Side-chain swaps in a minibinder against a thioesterase domain-containing protein

The surface this binder covers is mostly the C-terminal strand of a thioesterase domain-containing protein and the tail that follows it, along with parts of nearby loops and another strand. All structures and outcomes here are computed, and none has been measured.

Target sequence: MIKTALDNFPRPPCAELLGWRLLDARPGEGWIKLAFDGKPEFCNPAGFIQGGMLSAMLDDTMGPAVLVMSEGRLYTTTISMTVNFLAPAKPGPIIGEAKVTQLGKTIAFVEAKLMAEDGTVLATASASERLLEAARVVGK

Starting binder, 79 residues: HDDDDEEPQGFLLIFEDGTLFVIRVTKSKKGVRAKVKQSNAKEKIKVTFTYDKKTNILTATFTNEDGETDTAELPLKKN

Structure prediction before any mutation:
């Protein structure tokens, strides 16, 4: 089990739906690698995963890259995301990779891709992320 | 217009039980304004803000229905 700053944040319900799980991270490089479950429920009538579900996987790869790079100091909300769909995605495991390309004061820029298990690139994305400073509330 | 206007700062405040608050803070020469933008809190929580100009720290105080309080200190960005 790989430990990162993500362990200190609540797991969002959408991560459970998508089967989000950490495979690897290099915080100093702003790089993260994840797996998702490409569920049959995500498919269009032709049996391929809908682009909207792939876009959700890409977003859930890019946001955590910033959190890991910042060692938990920064959380993100997506301002914009551009997605290119390059190959049809069948049900099964899907691999996401993201890299922070620039970490600014209030905005980060991130790039990502999704791949099938055989390495076929299914989709790519770039995003701008608004930065939130994370802080823990002190109680009893 | 005015170059004393600063870009808003965003904070994500995290409780031990997974409750979250998203706070937006706007700082200018005339003062500090803060608002809760989003929360997943299931119970009613009163949020109040106190700004200390000497330290440039905004304190958020969270009060539940029983009157119990929790706090977070939010250092603001310098000019």
């Amino acid at each position: 089990m790989i430990k990162t700053a993500l362990d200190n944040f609540p797991r969002p319900p959408c991560a459970e739906l998508l089967g989000w799980r950490l495979l690897d991270a290099r915080p100093g490089e702003g790089w993260i690698k994840l797996a998702f479950d490409g569920k049959p429920e995500f498919c269009n009538p032709a049996g391929f995963i809908q682009g909207g579900m792939l876009s959700a996987m890409l977003d859930d790869t890019m946001g955590p890259a910033v959190l890991v790079m910042s060692e938990g100091r920064l959380y993100t909300t997506t301002i914009s995301m551009t997605v290119n769909f390059l190959a049809p995605a069948k049900p099964g495991p899907i691999i996401g990779e993201a890299k922070v390309t620039q970490l600014g004061k209030t905005i980060a820029f991130v790039e990502a891709k999704l791949m099938a298990e055989d390495g076929t690139v299914l989709a790519t994305a770039s995003a701008s992320e608004r930065l939130l400073e994370a802080a823990r509330v002190v109680g009893k | 217009h005015d170059d004393d206007d600063e870009e808003p700062q965003g904070f994500l405040l995290i409780f031990e039980d997974g409750t979250l608050f998203v706070i937006r803070v706007t700082k200018s020469k005339k003062g500090v304004r803060a608002k809760v933008k989003q929360s997943n809190a299931k119970e009613k929580i009163k949020v109040t803000f106190t700004y200390d100009k000497k330290t440039n720290i905004l304190t958020a105080t969270f009060t539940n229905e029983d009157g119990e309080t929790d706090t977070a200190e939010l250092p603001l960005k310098k000019n």

In the starting model, the binder's first strand pairs with the target through backbone hydrogen bonds to Glu133, Ala135 and Val137, while its sixth strand runs beside the tail. Each mutant is made from, and compared with, the best design so far, which I call the template.

G10W replaces a first-strand glycine whose only contact is a backbone hydrogen bond with target Glu133. The predicted grip tightens, and this mutant becomes the template. Trp10 keeps the bond and lies against target Arg130 and Leu132, so the gain probably comes from covering surface that glycine leaves bare.

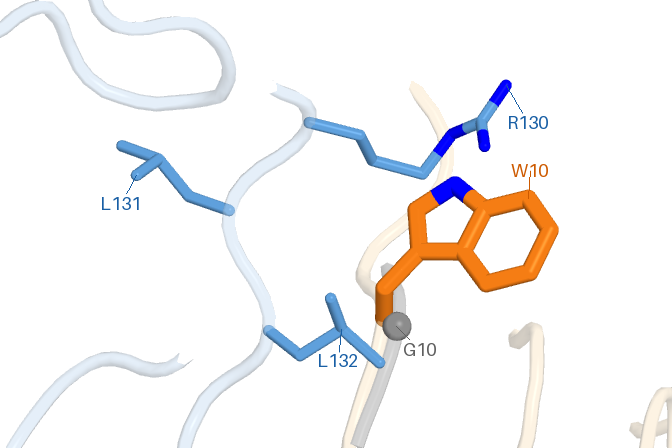
G10W beside target Arg130, Leu131 and Leu132, with the old residue in gray, the new one in orange and the target's residues in blue. These views use one predicted model apiece and draw its polar contacts as dashes; the text counts only contacts that most of the models share.

K77F changes a binder loop lysine that forms a salt bridge with target Glu133. The calculation places it above the template, and it is carried forward. Phe77 gives up the bridge and rests on target Lys105 and Thr106, whose carbon-rich portions may offer more than an exposed charge pair does.

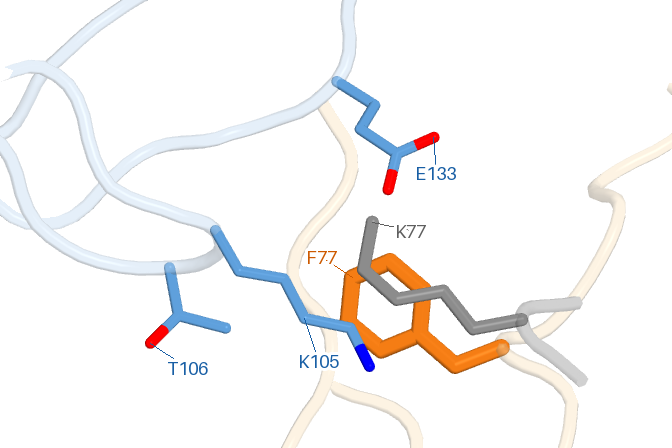
K77F with target Lys105, Thr106 and Glu133.

W10Q puts glutamine where tryptophan covers target Arg130 and Leu132. The model suggests that this hinders recognition, so Trp10 stays. Gln10 reaches the same residues, and binder Gln9 adds packing against target Glu133, but a flexible amide probably covers the patch less well than a broad ring.

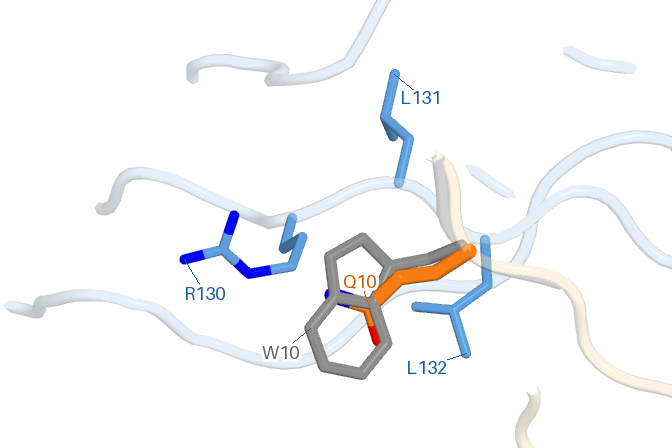
W10Q with target Arg130, Leu131 and Leu132.

I14W enlarges a first-strand residue that touches target Phe9 and Arg136. Predicted affinity is about the same, and the template keeps Ile14. Trp14 preserves the backbone bonds and meets target Ala135 and Arg136 but leaves Phe9, while binder Glu16 gains a salt bridge to Arg136. The gains and the loss may cancel.

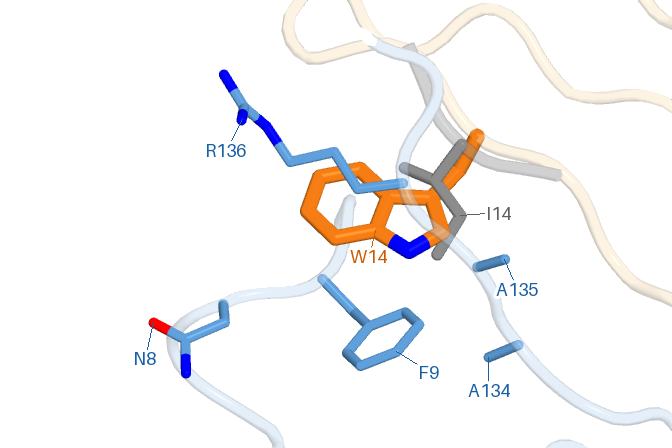
I14W near target Phe9, Ala135 and Arg136.

E7Q and F11M come together. The binder's loop residue Glu7 leans on and hydrogen-bonds to target Thr106, and its first-strand Phe11 lies against target Glu133. The modelled grip loosens sharply, and both swaps are dropped. Gln7 has no lasting contact, Met11 only grazes target Leu132 and Glu133, and binder Phe77 shifts from Thr106 to Glu133. Either swap, or both, could be responsible.

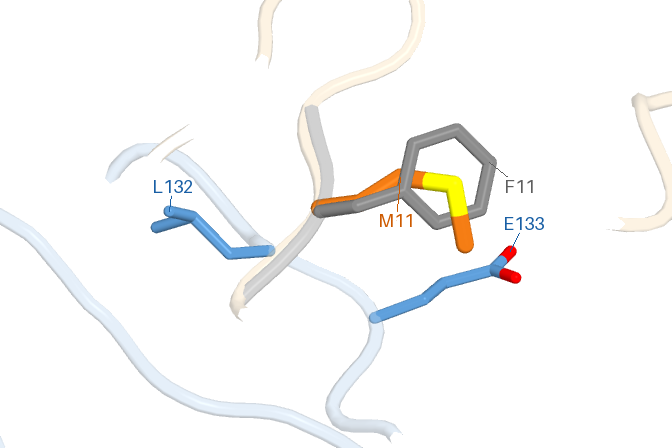
F11M with target Leu132 and Glu133.

T69V alters a sixth-strand threonine that brushes target Gly139 and Lys140. The prediction puts it roughly level with the template, which stays unchanged. Val69 makes a backbone hydrogen bond with Lys140, perhaps worth little at a chain end that is likely to be mobile.

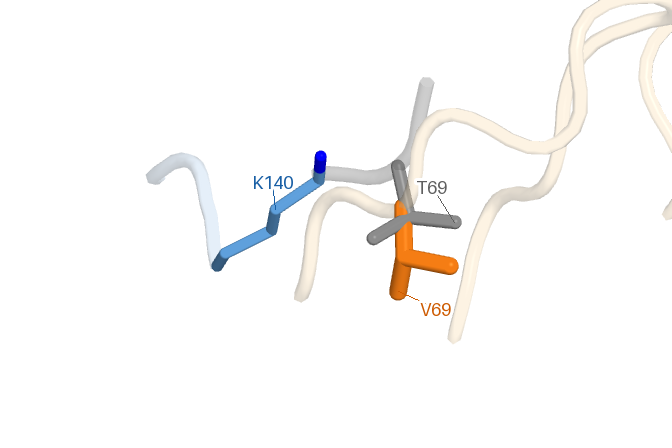
T69V with target Lys140.

F11V removes the binder ring that rests on target Glu133. According to the model, recognition suffers greatly, so Phe11 stays. Val11 hardly reaches target Leu132 and Glu133, binder Gln9 loses its hydrogen bond to Glu133, and binder Phe62 and Asp70 come off target Val137. Such scattered losses suggest that the ring helps seat the wider interface.

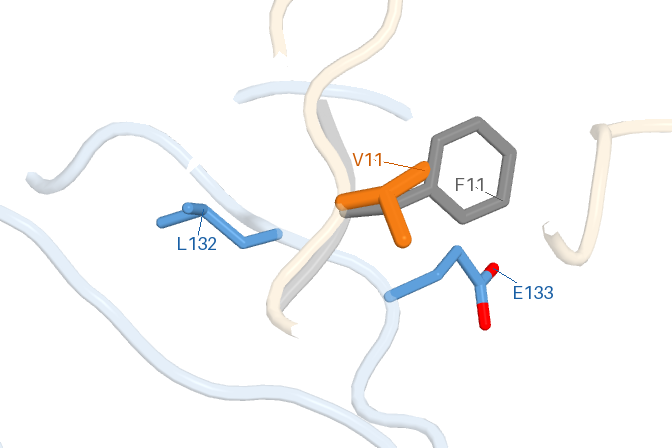
F11V with target Leu132 and Glu133.

F77I replaces the loop ring lying on target Lys105 and Thr106. Computed affinity worsens, and Phe77 is retained. Ile77 makes only glancing contact with target Lys105 and Glu133, so being hydrophobic seems insufficient without the ring's reach and flat face.

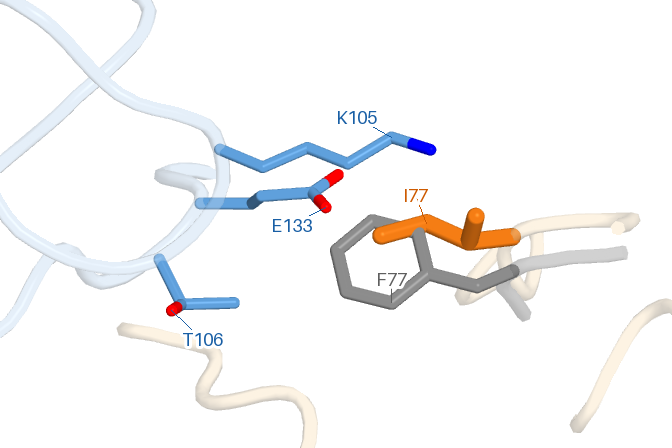
F77I with target Lys105, Thr106 and Glu133.

L12A trims a first-strand leucine nestled against target Tyr75 and Leu132. The expected grip weakens, and the template keeps Leu12. Ala12 retains both neighbours and the backbone bonds to target Glu133 and Ala135, but a methyl group presumably fills this hydrophobic spot less completely.

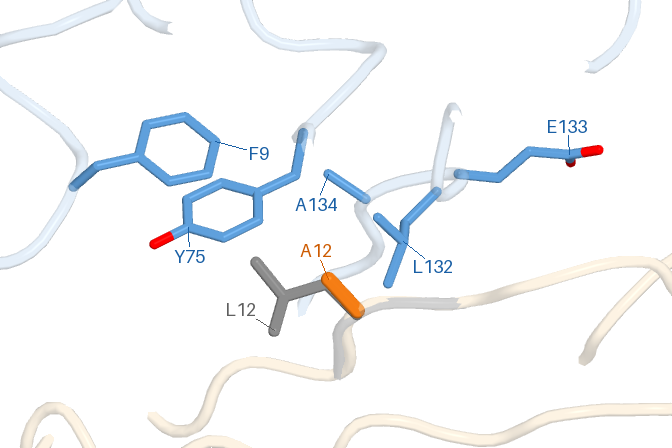
L12A near target Phe9, Tyr75 and Leu132.

L74I changes a sixth-strand leucine with no persistent target contact. The calculation ranks it below the template, and it is discarded. Ile74 has no such contact either, yet binder Gln9 loses its hydrogen bond to target Glu133, and binder Phe77 moves from target Thr106 to Glu133. The effect looks indirect, possibly passing through the binder's own packing.

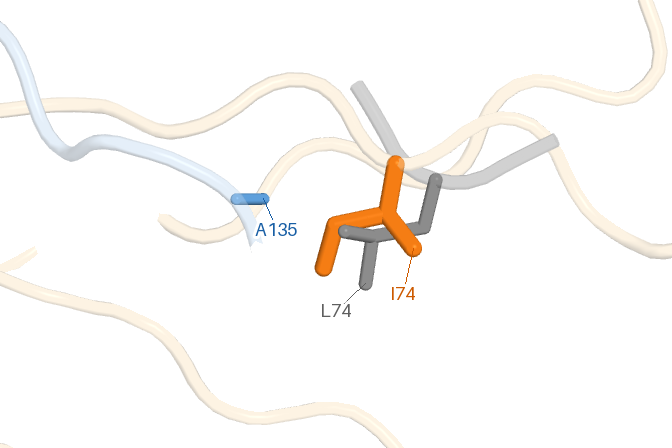
L74I with target Ala135.

L13I and D70S are made as a pair. In the first strand, Leu13 skims target Ala135 and Val137. In the sixth, Asp70 touches target Val137 and Gly139 and hydrogen-bonds to the Gly139 backbone. The model suggests enhanced recognition, and both swaps enter the template. Ile13 has the same faint contacts, while Ser70 stays on Val137 and bonds to the backbone of target Lys140 instead. A small hydroxyl side chain may suit the tail, and isoleucine generally favors strands, but neither swap is tested alone.

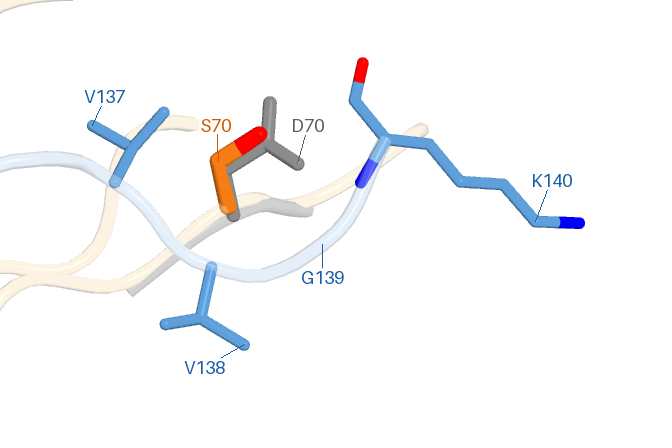
D70S with target Val137, Val138, Gly139 and Lys140.

L12F and T26K change the leucine on target Tyr75 and Leu132 and a second-strand threonine with no regular target partner. Predicted affinity falls steeply, so neither is kept. Phe12 adds target Phe9 to its neighbours, and Lys26 finds no partner. Binder Ile14 gains target Pro10, while binder Ser70 loses its packing on target Val137. Added contacts need not mean a better fit.

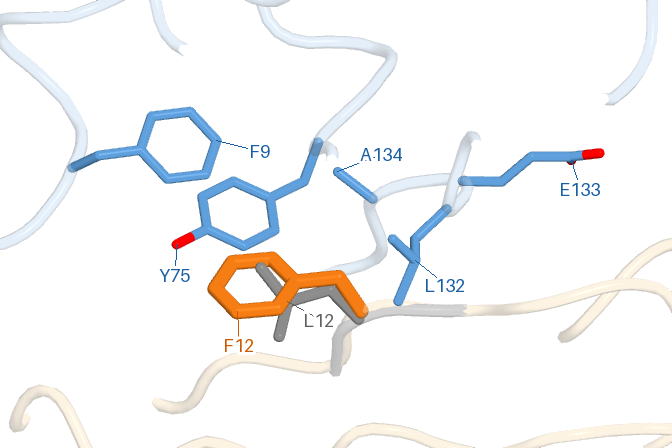
L12F in the double mutant, near target Phe9, Tyr75 and Leu132.

L12F alone replaces the same leucine on target Tyr75 and Leu132. The computed grip loosens, though less than with the pair, and Leu12 remains. Phe12 again reaches target Phe9, and binder Ile14 comes away from target Arg136. Since alanine also does worse, this site probably prefers leucine's size and shape.

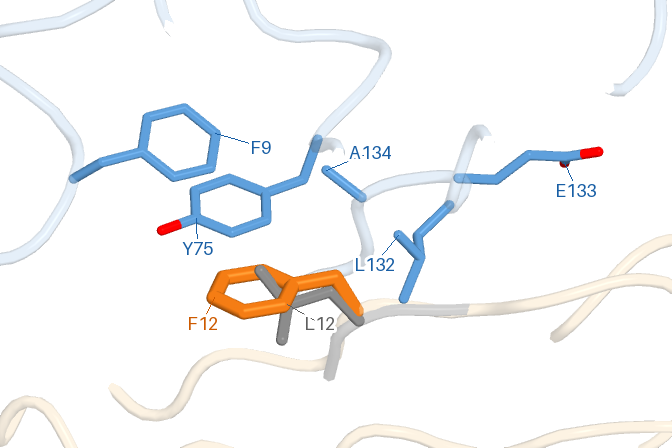
L12F alone, near target Phe9, Tyr75 and Leu132.

T26K alone changes the threonine that sits clear of the target. It is predicted to be about level with the template and is not adopted. Lys26 also stays clear, although binder Glu7 loses its packing on target Thr106. The contacts do not readily explain why the pair fares worse than L12F by itself.

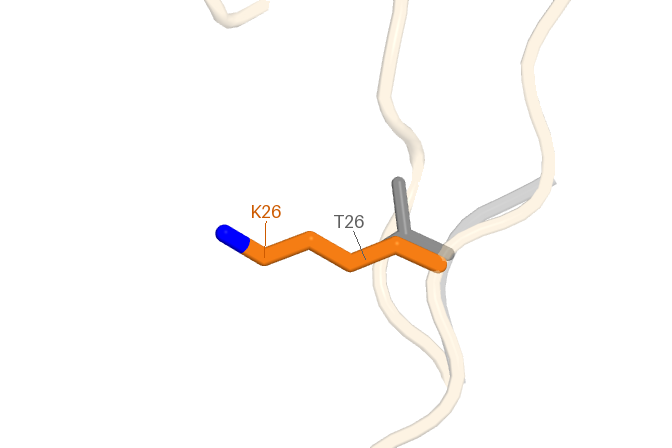
T26K, with no target residue close enough to be drawn.

F11L puts leucine in place of the ring against target Glu133. The model indicates much poorer recognition, and Phe11 stays. Leu11 scarcely meets target Leu132 and Glu133, while binder Phe77 picks up contact with Glu133. As with valine, an aliphatic side chain seems unable to stand in for the ring.

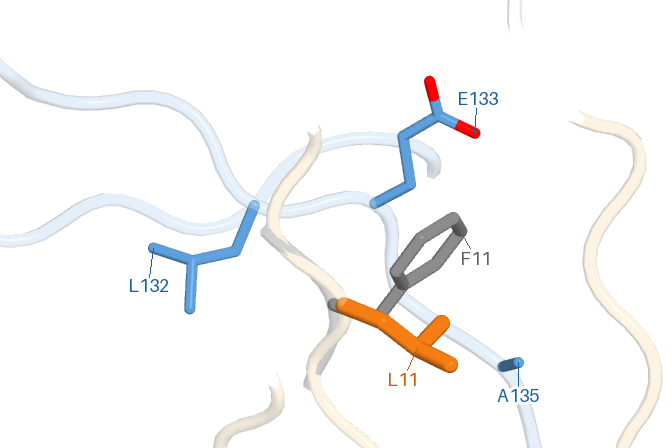
F11L with target Leu132, Glu133 and Ala135.

T71M swaps a sixth-strand threonine that shares a backbone hydrogen bond with target Val138. Expected affinity is essentially maintained, and the template stands. Met71 makes the same bond, which suggests that the backbone does the work here.

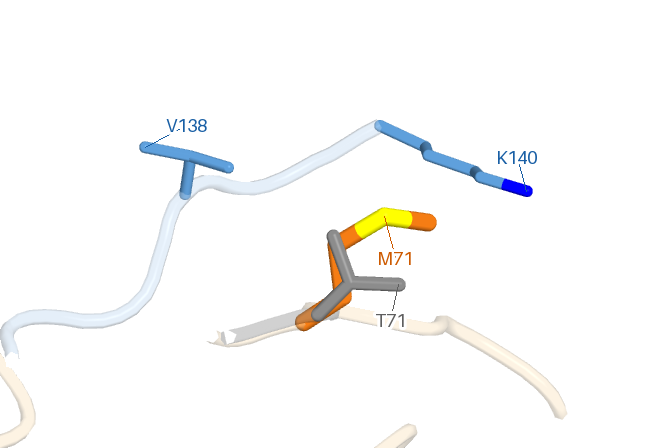
T71M with target Val138 and Lys140.

The best design overall carries G10W, L13I, D70S and K77F. It is predicted to bind far better than the starting design, and its interface is modelled with confidence.

Final sequence: HDDDDEEPQWFLIIFEDGTLFVIRVTKSKKGVRAKVKQSNAKEKIKVTFTYDKKTNILTATFTNEDGETSTAELPLFKN

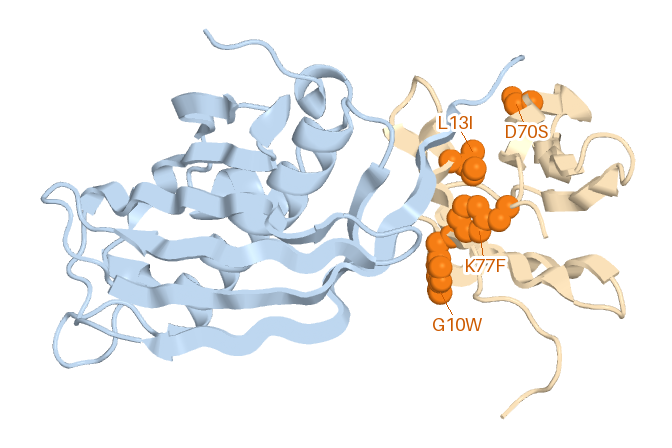
The final complex, with the target in pale blue, the binder in pale orange and the side chains that differ from the start as orange spheres.

For this target, the predictions favor a binder strand paired with the backbone from Glu133 to Val137 and carrying well-fitted hydrophobic side chains. On the binder, that means a broad ring at position 10 over target Arg130 and Leu132, phenylalanine at 11 against target Glu133, and leucine at 12 on target Tyr75 and Leu132. A loop phenylalanine at binder position 77 covers target Lys105 and Thr106. Binder Phe15, Phe62 and Ser70 gather around target Val137, with Ser70 supported only in combination with Ile13. Binder positions 14, 26, 69 and 71 each tolerate the single swap tried, without a clear gain.

The predictions argue against replacing the binder's rings with the non-aromatic residues tried, above all at position 11. They also disfavor shrinking or enlarging binder Leu12, and changing the branching of binder Leu74, which appears to matter even without a lasting contact with the target.